The target was a transposase Tc1-like domain-containing protein from Rhizopus oryzae: MPRALPQDTQDSIKSALMSNKSPKDIAGEFGIYPKTVRRYRNKLFAPMVPATHGRHVLVSSAMKEYIKVLLIKGALKTAKNAHRMLMRLGYPMSYRSAINVLVSMGFHARRKKKQPLSTNNHRKQSGIK

The starting design was a 91-residue minibinder: PSEALRRVLREAAEGFRRARSSRDYRRVFGNLLRALNRIELSEEDIREVRRFLGDIQNDPEFAGAKRAIQTDAETRQLYMAMANYMDLLEQ

Structure prediction before any mutation:
Amino acid sequence: MPRALPQDTQDSIKSALMSNKSPKDIAGEFGIYPKTVRRYRNKLFAPMVPATHGRHVLVSSAMKEYIKVLLIKGALKTAKNAHRMLMRLGYPMSYRSAINVLVSMGFHARRKKKQPLSTNNHRKQSGIK
Amino acid sequence: PSEALRRVLREAAEGFRRARSSRDYRRVFGNLLRALNRIELSEEDIREVRRFLGDIQNDPEFAGAKRAIQTDAETRQLYMAMANYMDLLEQ
């Protein structure tokens, strides 16, 4: 039973992703889950960061503002979820480094409160609590 | 697409035509992401953004931007953030 899709199908999915068709539409066209399509997109555009990569993981101001918007809109709920998203986008860093990034944007990670990344511009989903 | 979005995408396309260095591309992509975060996007607007992101990969006019995505991690991360943002807005 093939767990991997046929190569022709994979190539067609990659082509659709290169045209940036929505994962929902691609999933419907190829009979797969949108999450699987997003996984292929991540592989296509975010190559693996080498384990020996540098200690100079710079998060641009534009990316910081993006993360800030996600926190404000509630798309990120906790500092832990913000860290996971940074890792997924290709920013390998420790949790402490992710906290430093959030603090640099004016967020305050709370250690024991119900909603870390406090009421200062607080938003939901994975960047708060 | 909305007038605000058309202006944003036009400015990005012009920025790509003028870009000469990795720093230029990072600036253009960063400005585009910031602008998309500031405007209210309809479903039609979301489709137009996705088309523009696809044009970056496929239109020879934007070959420099495509190469920047392939060779510069920060540029690639900004590009991916925009694609992920469109996914978020569609739910």
């Amino acid at each position: 039973m093939p767990r991997a899709l046929p190569q022709d199908t994979q190539d067609s999915i990659k082509s659709a992703l290169m045209s940036n068709k929505s994962p929902k539409d691609i999933a419907g066209e190829f009979g797969i889950y949108p999450k699987t399509v997003r996984r292929y997109r991540n592989k296509l555009f975010a190559p693996m960061v080498p384990a020996t990569h540098g200690r100079h993981v710079l998060v641009s101001s534009a990316m910081k503002e993006y993360i800030k918007v996600l926190l404000i809109k509630g798309a990120l709920k906790t500092a832990k979820n913000a860290h996971r998203m940074l890792m997924r986008l290709g920013y390998p860093m420790s949790y402490r480094s992710a906290i430093n990034v959030l603090v640099s944007m004016g967020f305050h990670a709370r250690r024991k409160k119900k909603q870390p990344l406090s009421t200062n511009n607080h938003r939901k989903q994975s960047g708060i609590k | 697409p909305s007038e605000a979005l058309r202006r944003v995408l036009r400015e990005a396309a012009e920025g790509f035509r003028r870009a000469r260095s990795s720093r230029d591309y990072r600036r253009v992509f960063g400005n585009l992401l910031r602008a998309l975060n500031r405007i209210e996007l309809s479903e039609e607007d979301i489709r137009e953004v996705r088309r523009f992101l696809g044009d970056i990969q496929n239109d020879p006019e934007f070959a420099g931007a495509k190469r920047a995505i392939q060779t510069d991690a920060e540029t690639r991360q900004l590009y991916m953030a925009m694609a992920n943002y469109m996914d978020l807005l569609e739910q």

The site included a polar patch around target N20 and R41 and a more hydrophobic stretch with target F45, M63, Y66, L70 and Y91. Binder helix 5 lay across both, flanked by helices 2 and 3. All structures and binding effects were computed, not measured. Below, target residues are labelled as such and all others belong to the binder. The template means the best design so far.

## Candidate 1: position 87

D to G at position 87 was predicted to destabilize the complex. D87 had rested against target P23 and formed a salt bridge with target R41. The variant could not be placed reliably, but glycine offers no charge and tends to weaken helices.

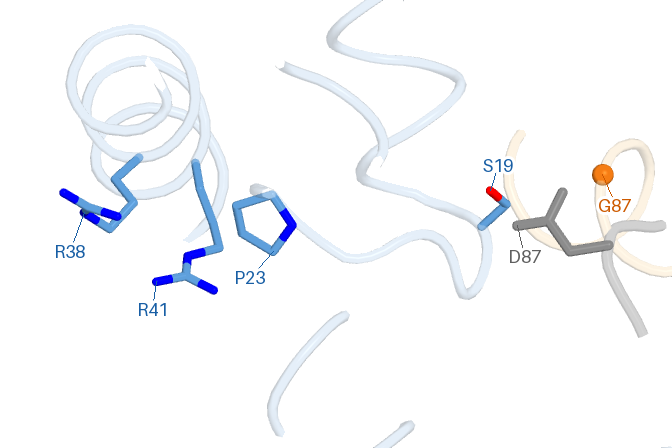
D to G at position 87, with the old side chain gray, the new residue orange, and target S19, P23, R38 and R41 blue. The close-ups each come from a single predicted structure, whose polar contacts are dashed; a bond that most other predictions lack is treated as absent in the text.

## Candidate 2: positions 34 and 83

R to M at position 34 with A to R at position 83 gave a predicted loss. The modelled arrangement was uncertain. Removing R34's salt bridge to target E65 could have hurt, as could putting a positive charge beside target R41.

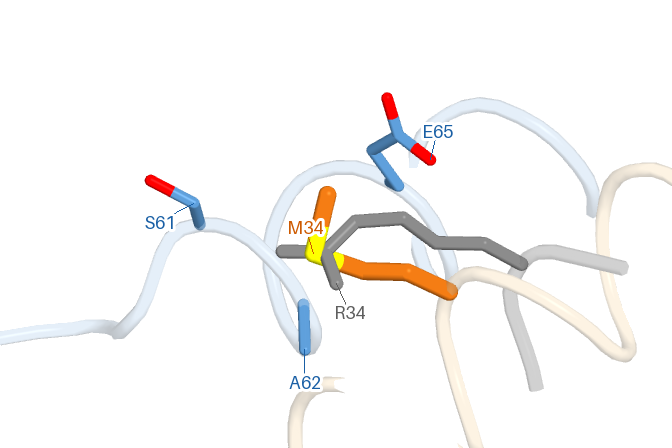
R to M at position 34, near target S61, A62 and E65.

## Candidate 3: position 83

A to T at position 83 increased predicted affinity. Threonine kept alanine's contact with target R41 and added a hydrogen bond to target N20, suggesting that a small hydroxyl side chain suited this polar patch. This became the template.

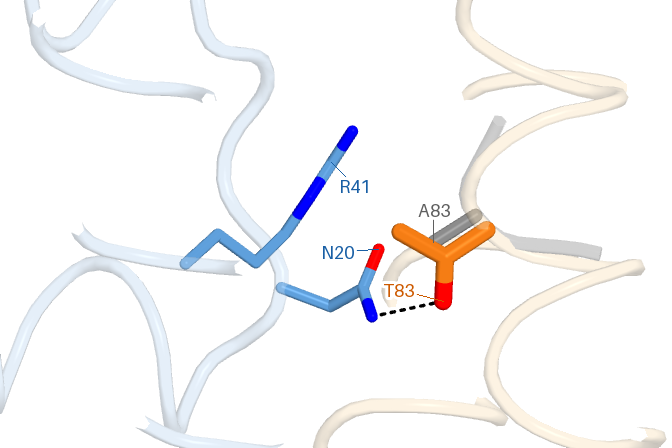
A to T at position 83, with target N20 and R41.

## Candidate 4: positions 38, 53 and 85

R to D at position 38, L to I at position 53 and Y to E at position 85 produced a large predicted loss. E85 hydrogen-bonded to target Y66 but lacked tyrosine's contacts with target L70 and K73. I53 lost leucine's contact with target N20, and D38 lost arginine's faint one with target E65. Any of these could have contributed.

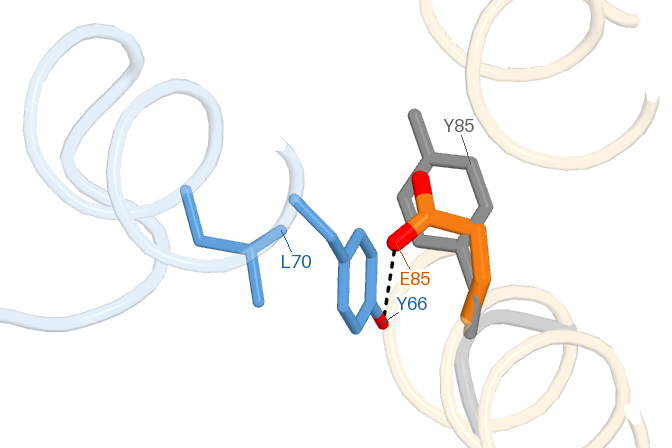
Y to E at position 85 near target Y66 and L70, with the old binder overlaid on the new pose.

## Candidate 5: position 90

E to A at position 90 was predicted to be very harmful. Glutamate had only grazed target S22, and alanine grazed target K24. Elsewhere, N58 lost its hydrogen bond to target S19 and some packing shifted, but the contacts did not explain so large an effect.

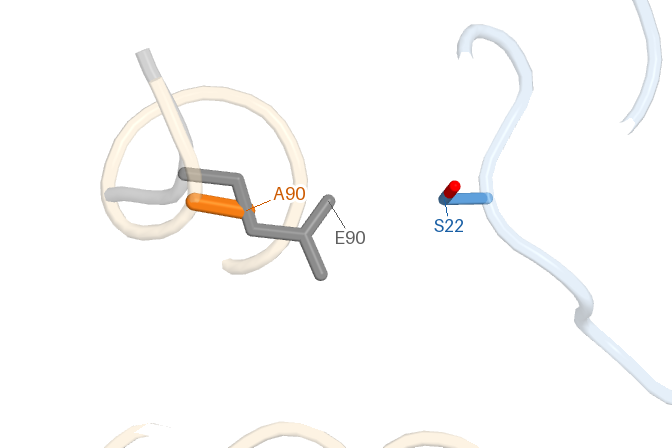
E to A at position 90, beside target S22.

## Candidate 6: position 54

G to S at position 54 sharply decreased predicted affinity. Glycine had sat lightly against target M18, S19 and N20. Serine pressed on target S19, which lost its hydrogen bond with N58, so there may have been little room for a side chain.

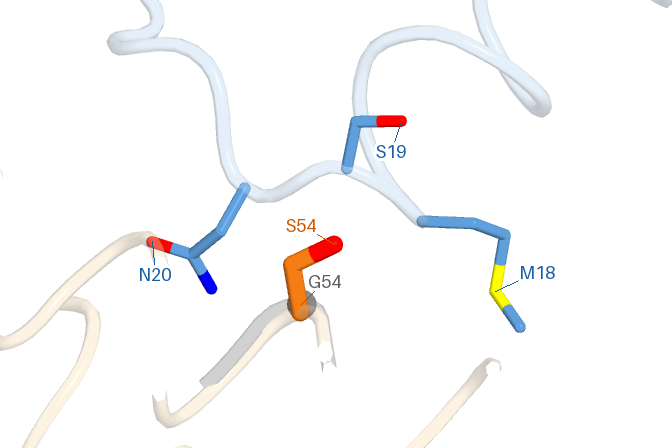
G to S at position 54, with target M18, S19 and N20.

## Candidate 7: positions 54 and 80

The predicted effect of G to T at position 54 with M to Y at position 80 was strongly negative. No dependable structure emerged. Threonine may have crowded the same spot as serine, and tyrosine may have been too bulky where methionine had met target R41 and F45.

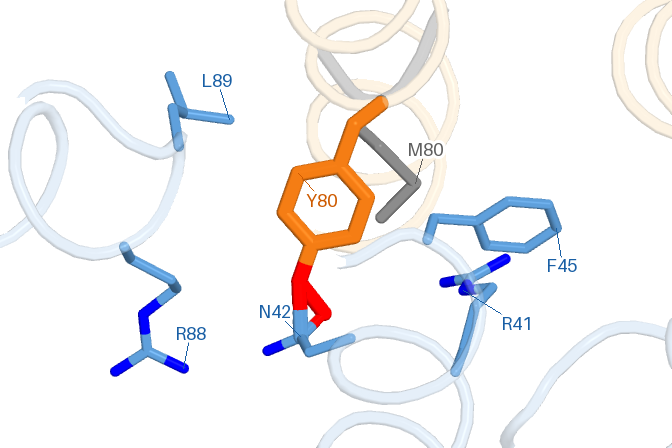
M to Y at position 80, among target R41, N42, F45, R88 and L89.

## Candidate 8: positions 50, 85 and 87

R to Q at position 50, Y to W at position 85 and D to W at position 87 were predicted to destabilize the complex greatly. The binder's placement was unclear. The old residues had made polar contacts with target N20, K73 and R41, respectively, and tryptophan could not have replaced D87's charge.

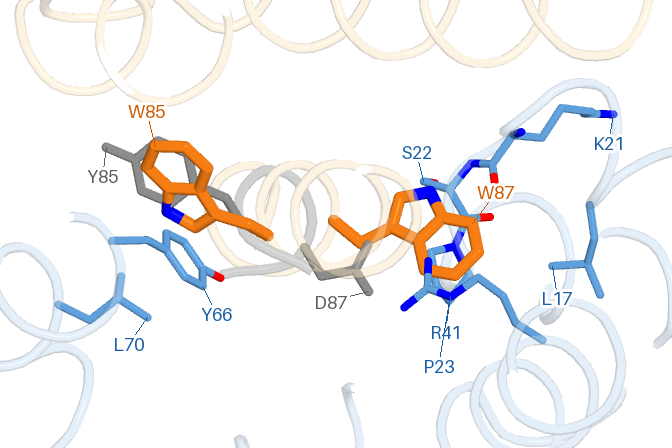
Y to W at position 85 and D to W at position 87, overlaid on the earlier pose near target P23, R41, Y66 and L70.

## Candidate 9: positions 77 and 83

Q to R at position 77 with T to A at position 83 gave a predicted gain. Arginine kept glutamine's hydrogen bond to the target G90 backbone and its packing against target Y91. The hydrogen bond to that tyrosine passed to E74, which also bonded to target S60, while A83 gave up the bond to target N20.

This became the template. It differed from the start only by R77, which isolated that substitution as a predicted benefit.

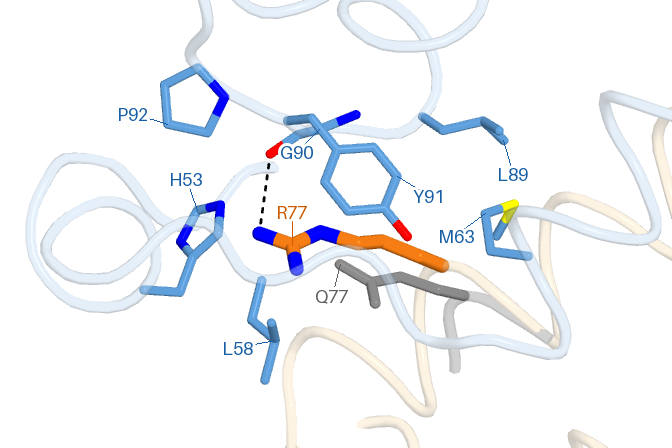
Q to R at position 77, near target G90, Y91 and P92.

## Candidate 10: positions 50 and 90

R to Y at position 50 with E to P at position 90 was predicted to be harmless, without displacing the template. Tyrosine kept the contact with target S22, reached target P23 and removed a positive charge near target R41. Proline made no lasting contact. The substitutions may have been individually neutral or may have cancelled out.

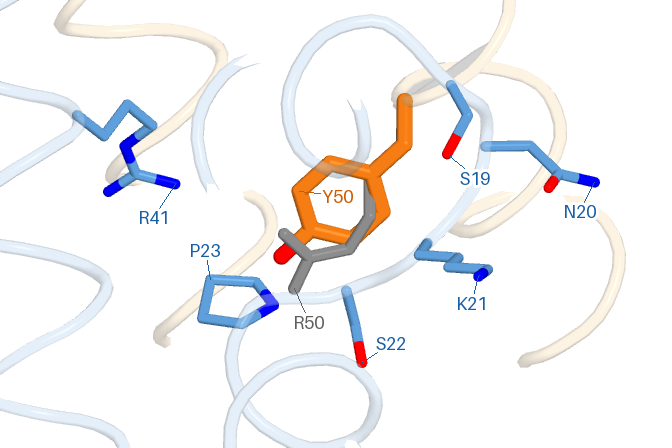
R to Y at position 50, near target S22, P23 and R41.

## Candidate 11: position 83

A to E at position 83 left predicted affinity about the same and was not kept. Alanine had hardly reached target R41, whereas glutamate formed a salt bridge with it. The cost of stripping water from the charges may have offset their attraction.

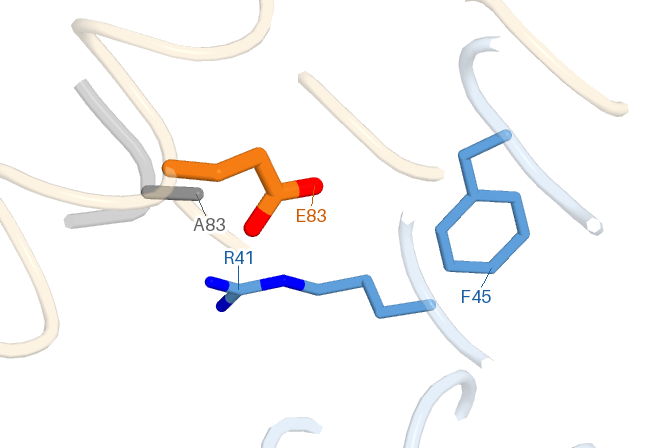
A to E at position 83, with target R41 and F45.

## Candidate 12: position 74

E to H at position 74 had a negative predicted effect. Glutamate had hydrogen-bonded to target S60 and Y91, while histidine only brushed target L58. Losing that network was the likely cost.

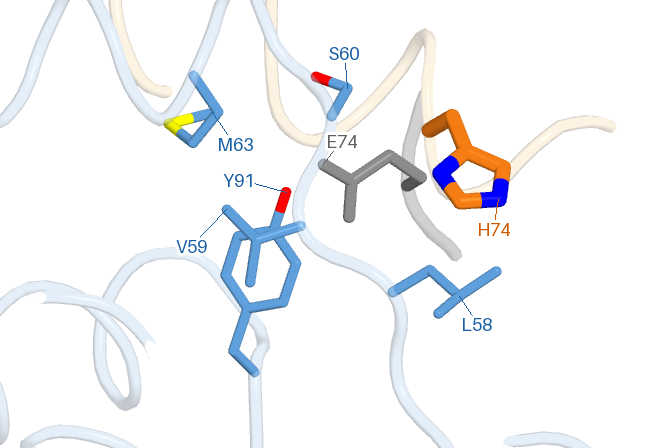
E to H at position 74, near target L58, S60 and Y91.

## Candidate 13: positions 57, 76 and 90

Predicted affinity fell steeply with Q to L at position 57, R to K at position 76 and E to N at position 90. L57 lost glutamine's packing against target M18 and F45, position 76 shifted from target A46 to target F45, and N90 made no stable contact. E74 also loosened from target S60. No single cause could be separated out.

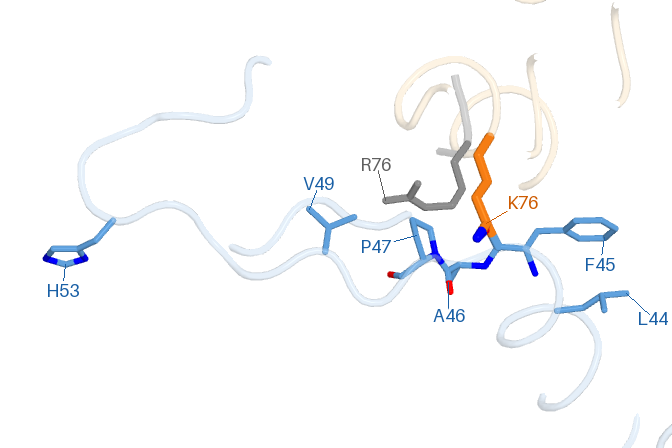
R to K at position 76, near target F45, A46 and P47.

## Candidate 14: positions 80, 83 and 88

M to L at position 80, A to S at position 83 and L to I at position 88 were predicted to stabilize the complex. Where M80 had made only glancing contacts, leucine nestled against target R41, F45 and L89. Serine restored the hydrogen bond to target N20, and position 88 moved from target A75 to target L70. Closer packing and the polar bond may both have helped, and all three substitutions entered the template.

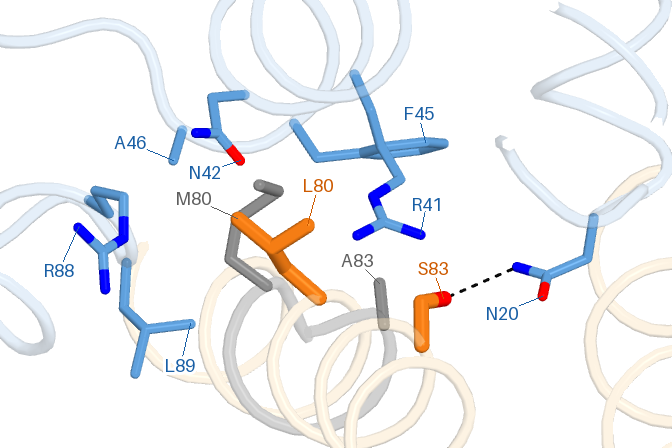
M to L at position 80 and A to S at position 83, near target N20, R41, F45 and L89.

## Candidate 15: positions 57, 83 and 84

Q to L at position 57, S to L at position 83 and N to D at position 84 brought a large predicted loss. L57 added contact with target F45, and D84 hydrogen-bonded to target Y66. However, L83 could not bond to target N20, and L80 came away from target R41 and L89, which perhaps outweighed those additions.

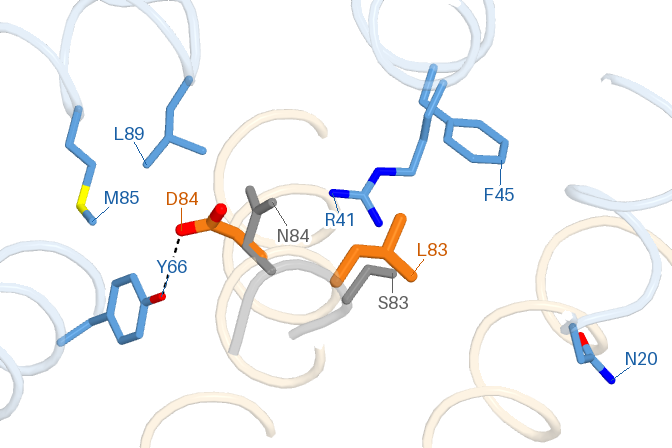
N to D at position 84 and S to L at position 83, near target N20, R41 and Y66.

## Candidate 16: positions 37, 79 and 83

Together, N to L at position 37, Y to F at position 79 and S to L at position 83 were predicted to be harmful. L37 reached beyond target V69 to target E65 and Y66, and F79 stayed against target F45. The contacts from positions 53 and 83 to target N20 disappeared again, a plausible cause.

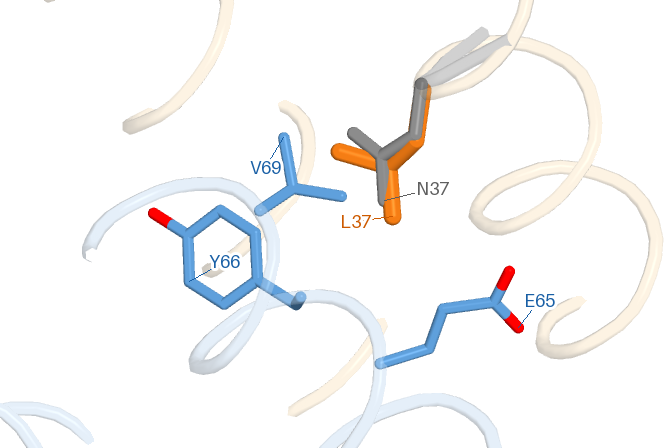
N to L at position 37, with target E65, Y66 and V69.

## Candidate 17: positions 37, 79 and 84

N to L at position 37, Y to F at position 79 and N to D at position 84 decreased predicted affinity. L37 and F79 behaved as in the previous candidate, and D84 engaged target Y66 and M85 where asparagine had made little contact. The contacts did not account for the loss, though partly burying a charge can be costly.

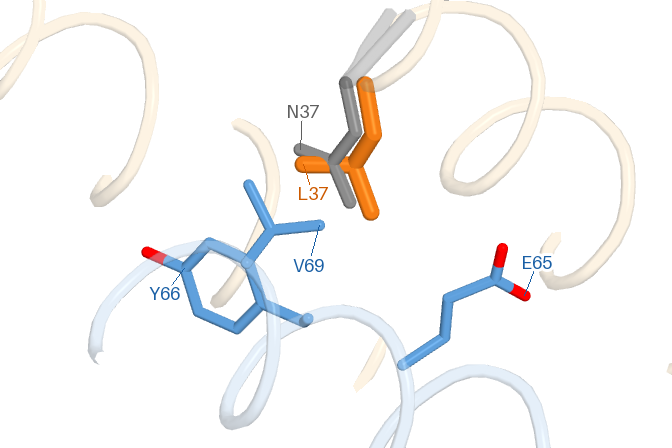
N to L at position 37 in this candidate, beside target E65, Y66 and V69.

## Candidate 18: positions 76 and 80

R to E at position 76 with L to V at position 80 gave a predicted loss. Both still touched target F45, but E76 lacked arginine's hydrogen bond to its backbone, and the shorter valine no longer reached target R41 or L89. Either could have been responsible.

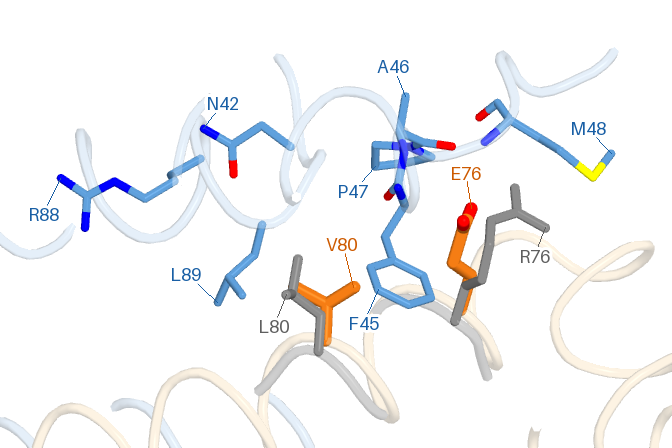
L to V at position 80 and R to E at position 76, near target F45, A46 and L89.

## What the predictions favored

Candidate 14 was the best overall, with a large predicted gain over the start. It carried R77, L80, S83 and I88: PSEALRRVLREAAEGFRRARSSRDYRRVFGNLLRALNRIELSEEDIREVRRFLGDIQNDPEFAGAKRAIQTDAETRRLYLAMSNYMDILEQ

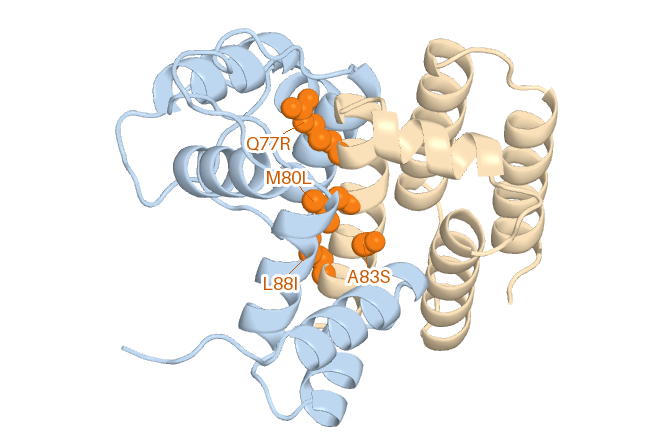
The final complex, with the target pale blue, the binder pale orange and side chains that differ from the start as orange spheres.

Helix 5 carried most of the interface. Among its polar positions, the predictions favored glutamate at 74 for target S60 and Y91, arginine at 77 beside target G90, a small hydroxyl side chain at 83 for target N20, and aspartate at 87 for target R41. With evidence only from combined substitutions, they also favored leucine at 80 against target F45 and L89, tyrosine at 85 and isoleucine at 88 around target L70, and arginines at 34 and 76 facing target E65 and F45, respectively.

The predictions argued against adding a side chain at 54, placing alanine at 90, or removing the acids at 74 and 87. Combinations with leucine or arginine at 83, tyrosine or valine at 80, or aspartate at 84 also fared poorly. Extra contacts alone did not guarantee higher predicted affinity, and the favored design added packing while keeping the polar network intact.